Interviewer: The target is a Mor transcription activator family protein from Sphingobacteriaceae, possibly just one domain of it: MPVSKIKSNIEIINELKSTGALKSLVQCGLFPAKVVYHREIYFYVDAKVEAGEKKSHAVREAAIQFNIDERNIYRILKSFSSKFLYIYE

The starting binder is a nanobody: QVQLVESGGGLVQAGGSLRLSCAASRRSSSIKGMAWFRQAPGKEREFVAKIRFFNDRTTYGDSVKGRFTISRDKGKNTVYLQMDSLKPEDTAVYYCAAQNHVSFLVEDWLYQYWGQGTQVTVSS

Modelled complex:
Amino acid sequence: MPVSKIKSNIEIINELKSTGALKSLVQCGLFPAKVVYHREIYFYVDAKVEAGEKKSHAVREAAIQFNIDERNIYRILKSFSSKFLYIYE
Amino acid sequence: QVQLVESGGGLVQAGGSLRLSCAASRRSSSIKGMAWFRQAPGKEREFVAKIRFFNDRTTYGDSVKGRFTISRDKGKNTVYLQMDSLKPEDTAVYYCAAQNHVSFLVEDWLYQYWGQGTQVTVSS
């Protein structure tokens, strides 16, 4: 098995959620809860794009629903889609 | 620094009504929504209702939908829970909670501020 993998931030956050670690890290104060809220926004947009909506339209809808600027939504999408080399054990 | 204070709990007969209030101990513009949770003895804490301040949209737990109404005073961080058609199953400690982000999520661990709780007892 390779010791390193390329993963996006959303993949890492989803792994933490699936194990229950995300909840624990937020509850103990090591993670800010806004990571969970930003993940919510990411999946709202992703679900609409997967359903065939144009990304710019999905972002506009998300801005209305979450009461934040479209610019901030694009930052969230970019941040969660970014990929990094992670080295294991 | 922000403390939430619940009031209005008590003993009531089945079929009766109660109104709970929750006020922040100081104003905070960072509060984006408030919610009610409840916990009966031996049970896990349960979502009851929430209101989002920017558009006054409400969400209710299935067990209280149609019987409970959440509302707020505009311009204040005060919310109310009107509980009608009360049942013995509604007996619980009711907690007020607040979020500093707009969200559709209802999990209790996503709320930053909590009150001490107020007891509601519904006798048959």

Both chains are numbered sequentially, with no antibody numbering scheme. Where do they meet?

Designer: The structures and binding changes here all come from a computer model, and none is measured. The site is mostly helical. The binder's CDR3 loop covers the target's Lys34, Val36, Tyr37 and Glu40, reaching Lys23, Val26 and Gln27 in one direction and Gln65 and Phe66 in another. CDR2 meets Asn67, in a target loop. Each variant changes only the binder and is compared with the working design, the best so far.

Interviewer: What happens with phenylalanine 54 to serine, valine 102 to methionine and phenylalanine 104 to threonine?

Designer: Phe54, in CDR2, rests against the target's Asn67. In CDR3, Val102 touches the target's Phe66, while Phe104 lies against Gln65 and Phe66 and hydrogen bonds to Glu40 through its backbone. Predicted binding is weaker. Ser54 and Met102 keep their partners. Thr104 adds a hydrogen bond to Glu40 but loses the ring's packing, probably a poor trade, though the three effects are entangled.

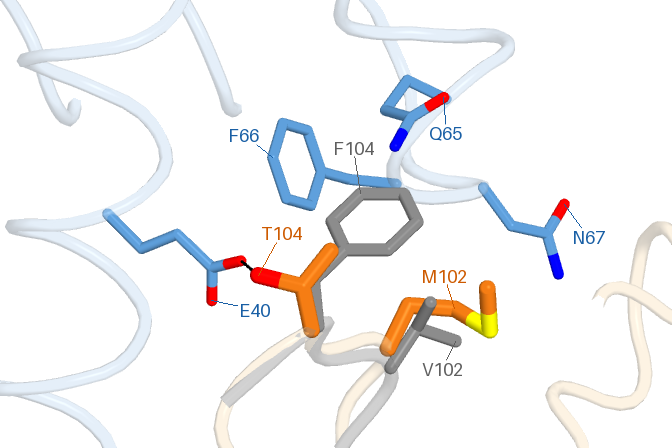
Phenylalanine 104 to threonine and valine 102 to methionine near the target's Glu40, Gln65, Phe66 and Asn67, with old side chains gray, new ones orange and target residues blue. The close-ups each come from a single predicted structure, whose polar contacts are dashed; some don't hold up in repeat predictions, and the text doesn't count them.

Interviewer: And phenylalanine 54 to tyrosine with histidine 101 to isoleucine?

Designer: Phe54 has its Asn67 contact, and His101, in CDR3, leans on the target's Lys34 and Tyr37. This is a much poorer predicted binder, with no reliable placement on the target. Branched isoleucine may fit badly where a flat ring sat, or the added hydroxyl at 54 may interfere.

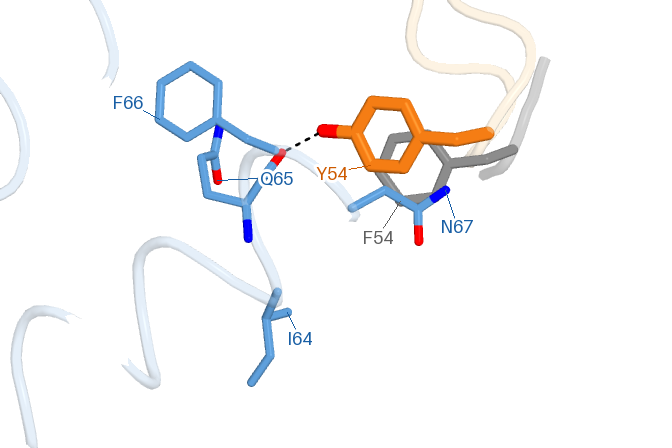
Phenylalanine 54 to tyrosine beside the target's Gln65, Phe66 and Asn67.

Interviewer: What about asparagine 100 to aspartate and histidine 101 to glutamine?

Designer: Asn100 only grazes the target's Tyr37, whereas His101 contacts both it and Lys34. The pair is predicted to be neutral. Asp100 stays peripheral, and Gln101 keeps Tyr37 but lets go of Lys34, suggesting that contact is dispensable.

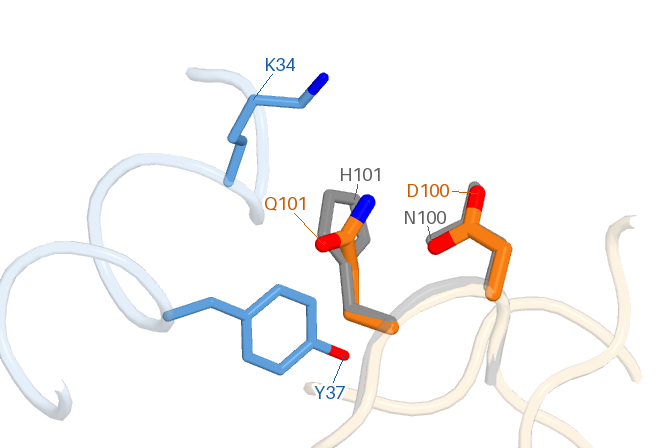
Histidine 101 to glutamine and asparagine 100 to aspartate near the target's Lys34 and Tyr37.

Interviewer: How does tryptophan 109 to tyrosine fare?

Designer: Trp109, in CDR3, spreads across the target's Lys23, Val26, Gln27 and Val36. Predicted binding is about the same. The smaller ring keeps all but Val36, and the binder's Glu107 gains a salt bridge to the target's Lys17, which may compensate.

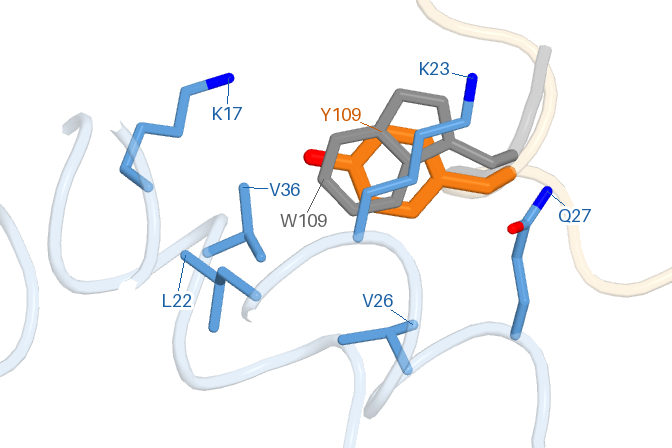
Tryptophan 109 to tyrosine among the target's Lys17, Lys23, Val26, Gln27 and Val36.

Interviewer: And leucine 105 to tyrosine?

Designer: Leu105, also in CDR3, sits against the target's Glu40. The modelled interaction is essentially unchanged. Tyrosine keeps Glu40 and reaches Val36 too, so there seems to be room for bulk without much reward. The starting sequence remains the working design.

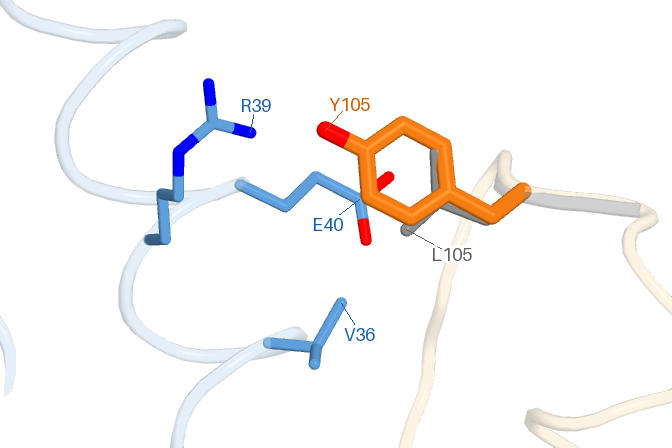
Leucine 105 to tyrosine beside the target's Val36, Arg39 and Glu40.

Interviewer: What does asparagine 55 to aspartate do?

Designer: Asn55, in CDR2, has no consistent contact with the target. The substitution is predicted to be beneficial and enters the working design. Asp55 makes no steady contact either, while the binder's Phe104 loses Gln65 and its Gln112 loses a hydrogen bond to Tyr37. The contacts don't explain the gain, though a negative charge might suit this lysine-rich target.

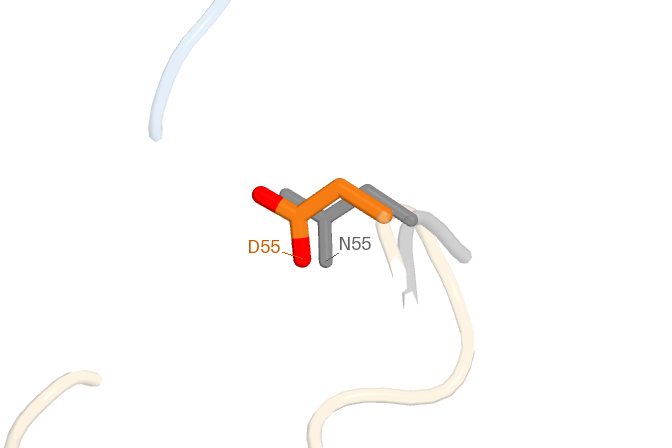
Asparagine 55 to aspartate, with no target residue near enough to draw.

Interviewer: Take serine 103 to alanine, leucine 105 to asparagine and tryptophan 109 to aspartate.

Designer: Ser103, in CDR3, touches the target's Tyr37 and hydrogen bonds to Glu40. Leu105 also meets Glu40, and Trp109 covers the patch around Val26. The modelled interaction gets much weaker, and no dependable binding arrangement emerges. Removing a hydrogen-bonding hydroxyl and two hydrophobic side chains together probably strips away too much.

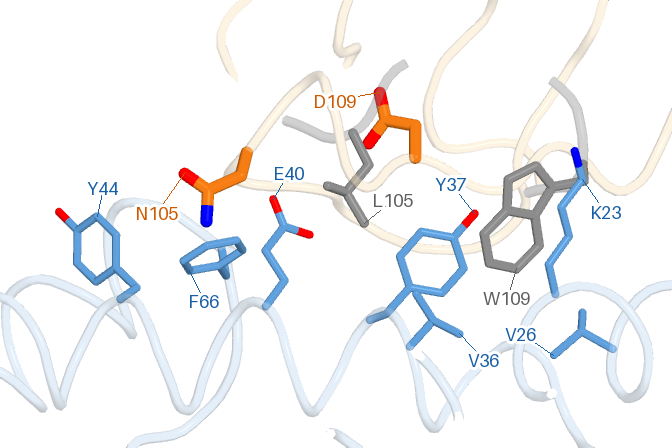
Tryptophan 109 to aspartate and leucine 105 to asparagine, overlaid on the working design's pose near the target's Lys23, Val26, Val36 and Glu40.

Interviewer: What about phenylalanine 54 to glutamate, serine 103 to threonine and leucine 110 to glycine?

Designer: Phe54 meets the target's Asn67, and Ser103 its Tyr37 and Glu40. Leu110, in CDR3, nestles against Val36 and makes a backbone hydrogen bond to Tyr37. Predicted binding is far weaker, leaving the pose uncertain. Glycine removes the packing side chain and may loosen the loop, although the other substitutions could contribute.

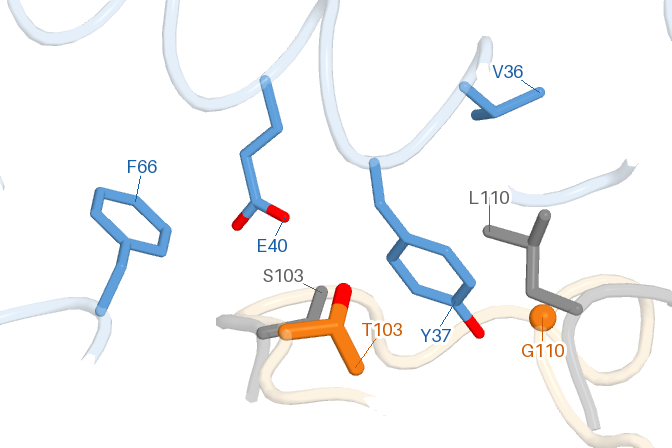
Serine 103 to threonine and leucine 110 to glycine, superimposed on the working design's pose by the target's Val36, Tyr37 and Glu40.

Interviewer: And phenylalanine 54 to aspartate with phenylalanine 104 to asparagine?

Designer: These rings touch the target's Asn67 and Phe66 respectively. The combination is predicted to be deleterious. Asp54 only brushes Gln65 and Asn67, and Asn104 keeps the backbone bond to Glu40 but loses Phe66. Elsewhere the binder's Gln112 regains its bond to Tyr37, and His101 slips off Lys34. Lost aromatic packing is the likely cost.

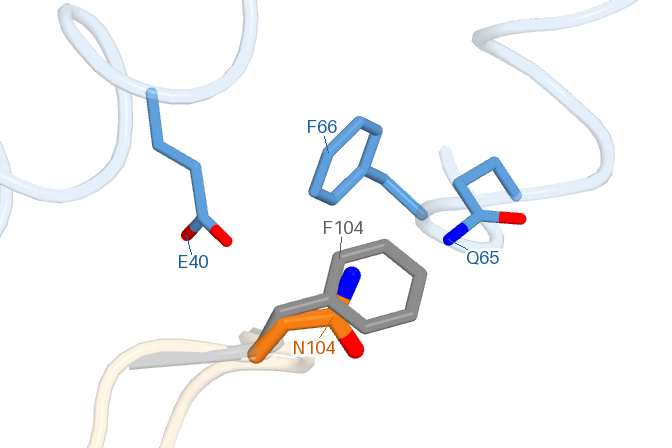
Phenylalanine 104 to asparagine near the target's Glu40, Gln65 and Phe66.

Interviewer: How about phenylalanine 54 to asparagine, glutamine 99 to leucine and serine 103 to threonine?

Designer: Phe54 lies on the target's Asn67, Gln99 in CDR3 hydrogen bonds to Tyr37, and Ser103 engages Tyr37 and Glu40. Predicted binding hardly moves. Asn54 and Thr103 preserve those contacts, Leu99 gives up the bond, and the binder's His101 loses Lys34. So position 54 apparently needs no ring, and threonine's hydroxyl can stand in for serine's. That points toward Gly110 or Glu54 as the trouble in the earlier Thr103 variant.

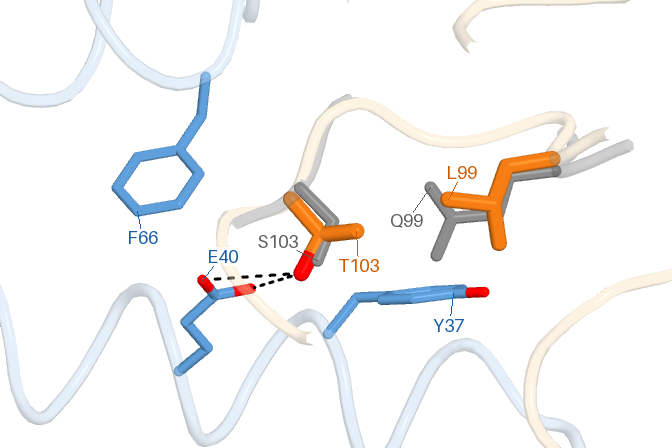
Serine 103 to threonine and glutamine 99 to leucine near the target's Tyr37, Glu40 and Phe66.

Interviewer: What comes of histidine 101 to tyrosine and tyrosine 111 to phenylalanine?

Designer: His101 rests on the target's Lys34 and Tyr37, while Tyr111, also in CDR3, has no lasting contact. The modelled interaction gets stronger, and both substitutions join Asp55 in the working design. Tyr101 keeps the same partners, perhaps covering the lysine's aliphatic stem and the target's ring more fully. Phe111 stays out of contact but could help indirectly.

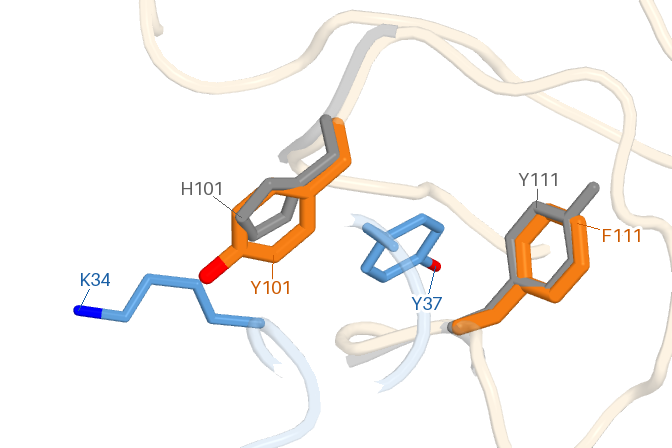
Histidine 101 to tyrosine and tyrosine 111 to phenylalanine, with the target's Lys34 and Tyr37.

Interviewer: And arginine 57 to serine, glutamate 107 to aspartate and glutamine 112 to aspartate?

Designer: Arg57, in CDR2, hydrogen bonds to the target's Gln65. In CDR3, Glu107 just reaches Lys17, and Gln112 skims Ala33 and Tyr37. Together they are predicted to be neutral. None of the replacements holds a steady contact, but the binder's Phe104 recovers Gln65. Either the lost contacts matter little, or gains and losses cancel.

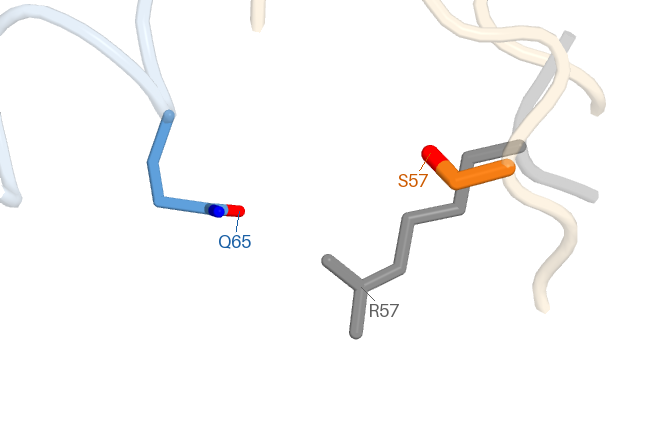
Arginine 57 to serine near the target's Gln65.

Interviewer: What about glycine 33 to serine, valine 106 to threonine and glutamine 112 to aspartate?

Designer: Gly33 in CDR1 and Val106 in CDR3 have no regular target partners, and Gln112 is only marginally in touch with the target's Ala33 and Tyr37. This variant is a better predicted binder and becomes the working design. None of the new residues steadily contacts the target, though the binder's Phe104 again picks up Gln65. That also happened in the previous, neutral variant, so the contacts leave the gain unexplained.

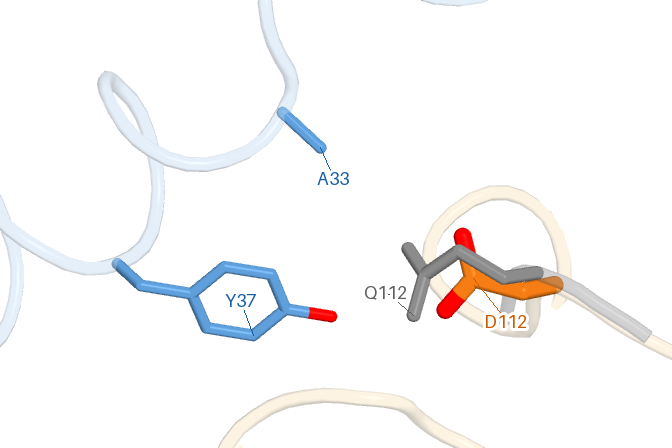
Glutamine 112 to aspartate near the target's Ala33 and Tyr37.

Interviewer: How does tryptophan 109 to arginine do?

Designer: Trp109 still spans the target's Lys23, Val26, Gln27 and Val36. The substitution is predicted to be strongly deleterious, and the binder has no convincing position. Arginine probably covers the valines poorly and brings positive charge near Lys17 and Lys23. Since tyrosine was tolerated, the patch seems to prefer an aromatic face.

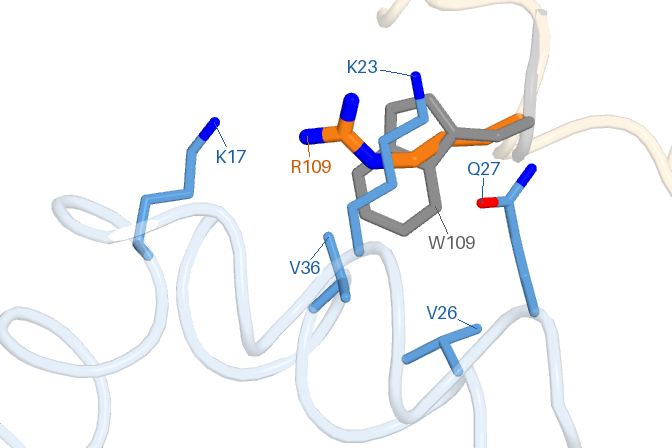
Tryptophan 109 to arginine, placed on the working design's pose among the target's Lys17, Lys23, Val26, Gln27 and Val36.

Interviewer: And arginine 52 to leucine?

Designer: Arg52, in CDR2, hydrogen bonds to the backbone of the target's Gln65. Predicted binding is weaker. Leucine's side chain cannot donate that bond and finds no steady contact instead, which likely accounts for the loss.

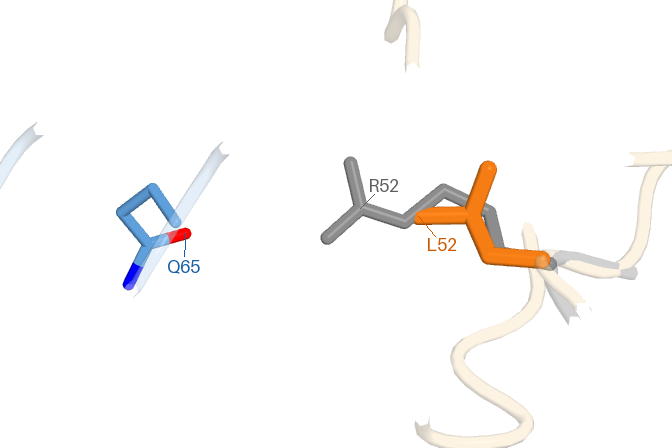
Arginine 52 to leucine near the target's Gln65.

Interviewer: Consider tyrosine 101 to asparagine, leucine 105 to methionine and leucine 110 to alanine.

Designer: Tyr101 covers the target's Lys34 and Tyr37, and Leu105 meets Glu40. Leu110 contacts Val36 and Tyr37, with its backbone bond to the latter. The result is a far poorer predicted binder without a trustworthy pose. Shrinking both 101 and 110 plausibly uncovers Tyr37, though methionine's share is unknown.

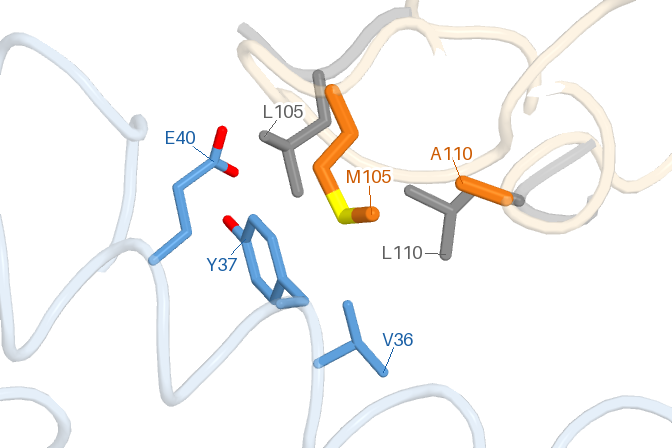
Leucine 105 to methionine and leucine 110 to alanine near the target's Val36, Tyr37 and Glu40.

Interviewer: What about phenylalanine 54 to glycine, phenylalanine 104 to serine and leucine 110 to valine?

Designer: Phe54 touches the target's Asn67, Phe104 its Glu40, Gln65 and Phe66, and Leu110 its Val36 and Tyr37. The modelled interaction gets far weaker, with no credible docked position. All three side chains shrink, so the combined loss of packing is the probable cause.

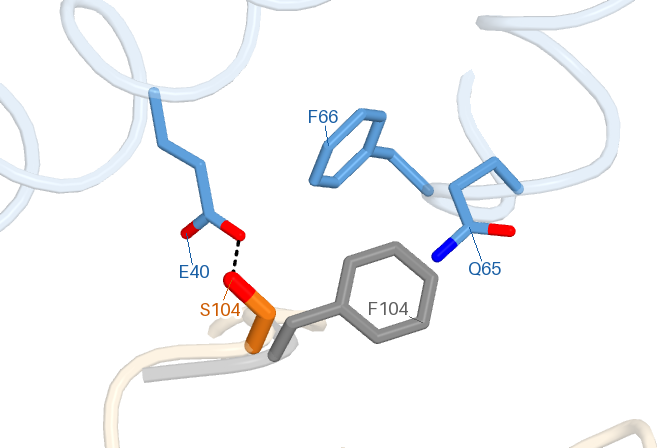
Phenylalanine 104 to serine by the target's Glu40, Gln65 and Phe66.

Interviewer: Which design comes out best overall?

Designer: The one carrying Ser33, Asp55, Tyr101, Thr106, Phe111 and Asp112: QVQLVESGGGLVQAGGSLRLSCAASRRSSSIKSMAWFRQAPGKEREFVAKIRFFDDRTTYGDSVKGRFTISRDKGKNTVYLQMDSLKPEDTAVYYCAAQNYVSFLTEDWLFDYWGQGTQVTVSS

Its predicted binding is much stronger than the starting design's, with moderate confidence in the interface. Of those six residues, only Tyr101 steadily touches the target.

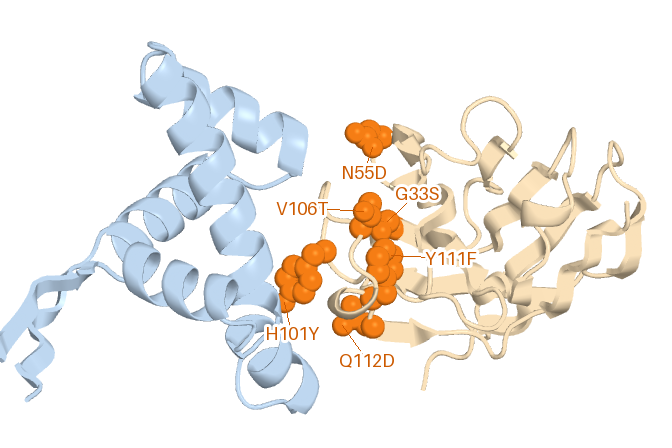
The final complex, with the target pale blue, the binder pale orange and side chains that differ from the start as orange spheres.

Interviewer: So what does this target want from a binder?

Designer: The predictions favor a CDR3 that packs broadly, with an aromatic at 109 over the target's Lys23, Val26 and Gln27, and a small hydroxyl side chain at 103 for Glu40. They also favor tyrosine at 101 against Lys34 and Tyr37, phenylalanine at 104 against Phe66, and leucine at 110 against Val36 and Tyr37, though those three were only changed alongside other positions. In CDR2, they favor arginine at 52 for the Gln65 backbone and aspartate at 55, for reasons the contacts don't reveal. The binder's positions 54, 99 and 105 allow some variety. The models argue against charge at 109, small polar residues at 104, shortening 110, and removing several packing side chains at once.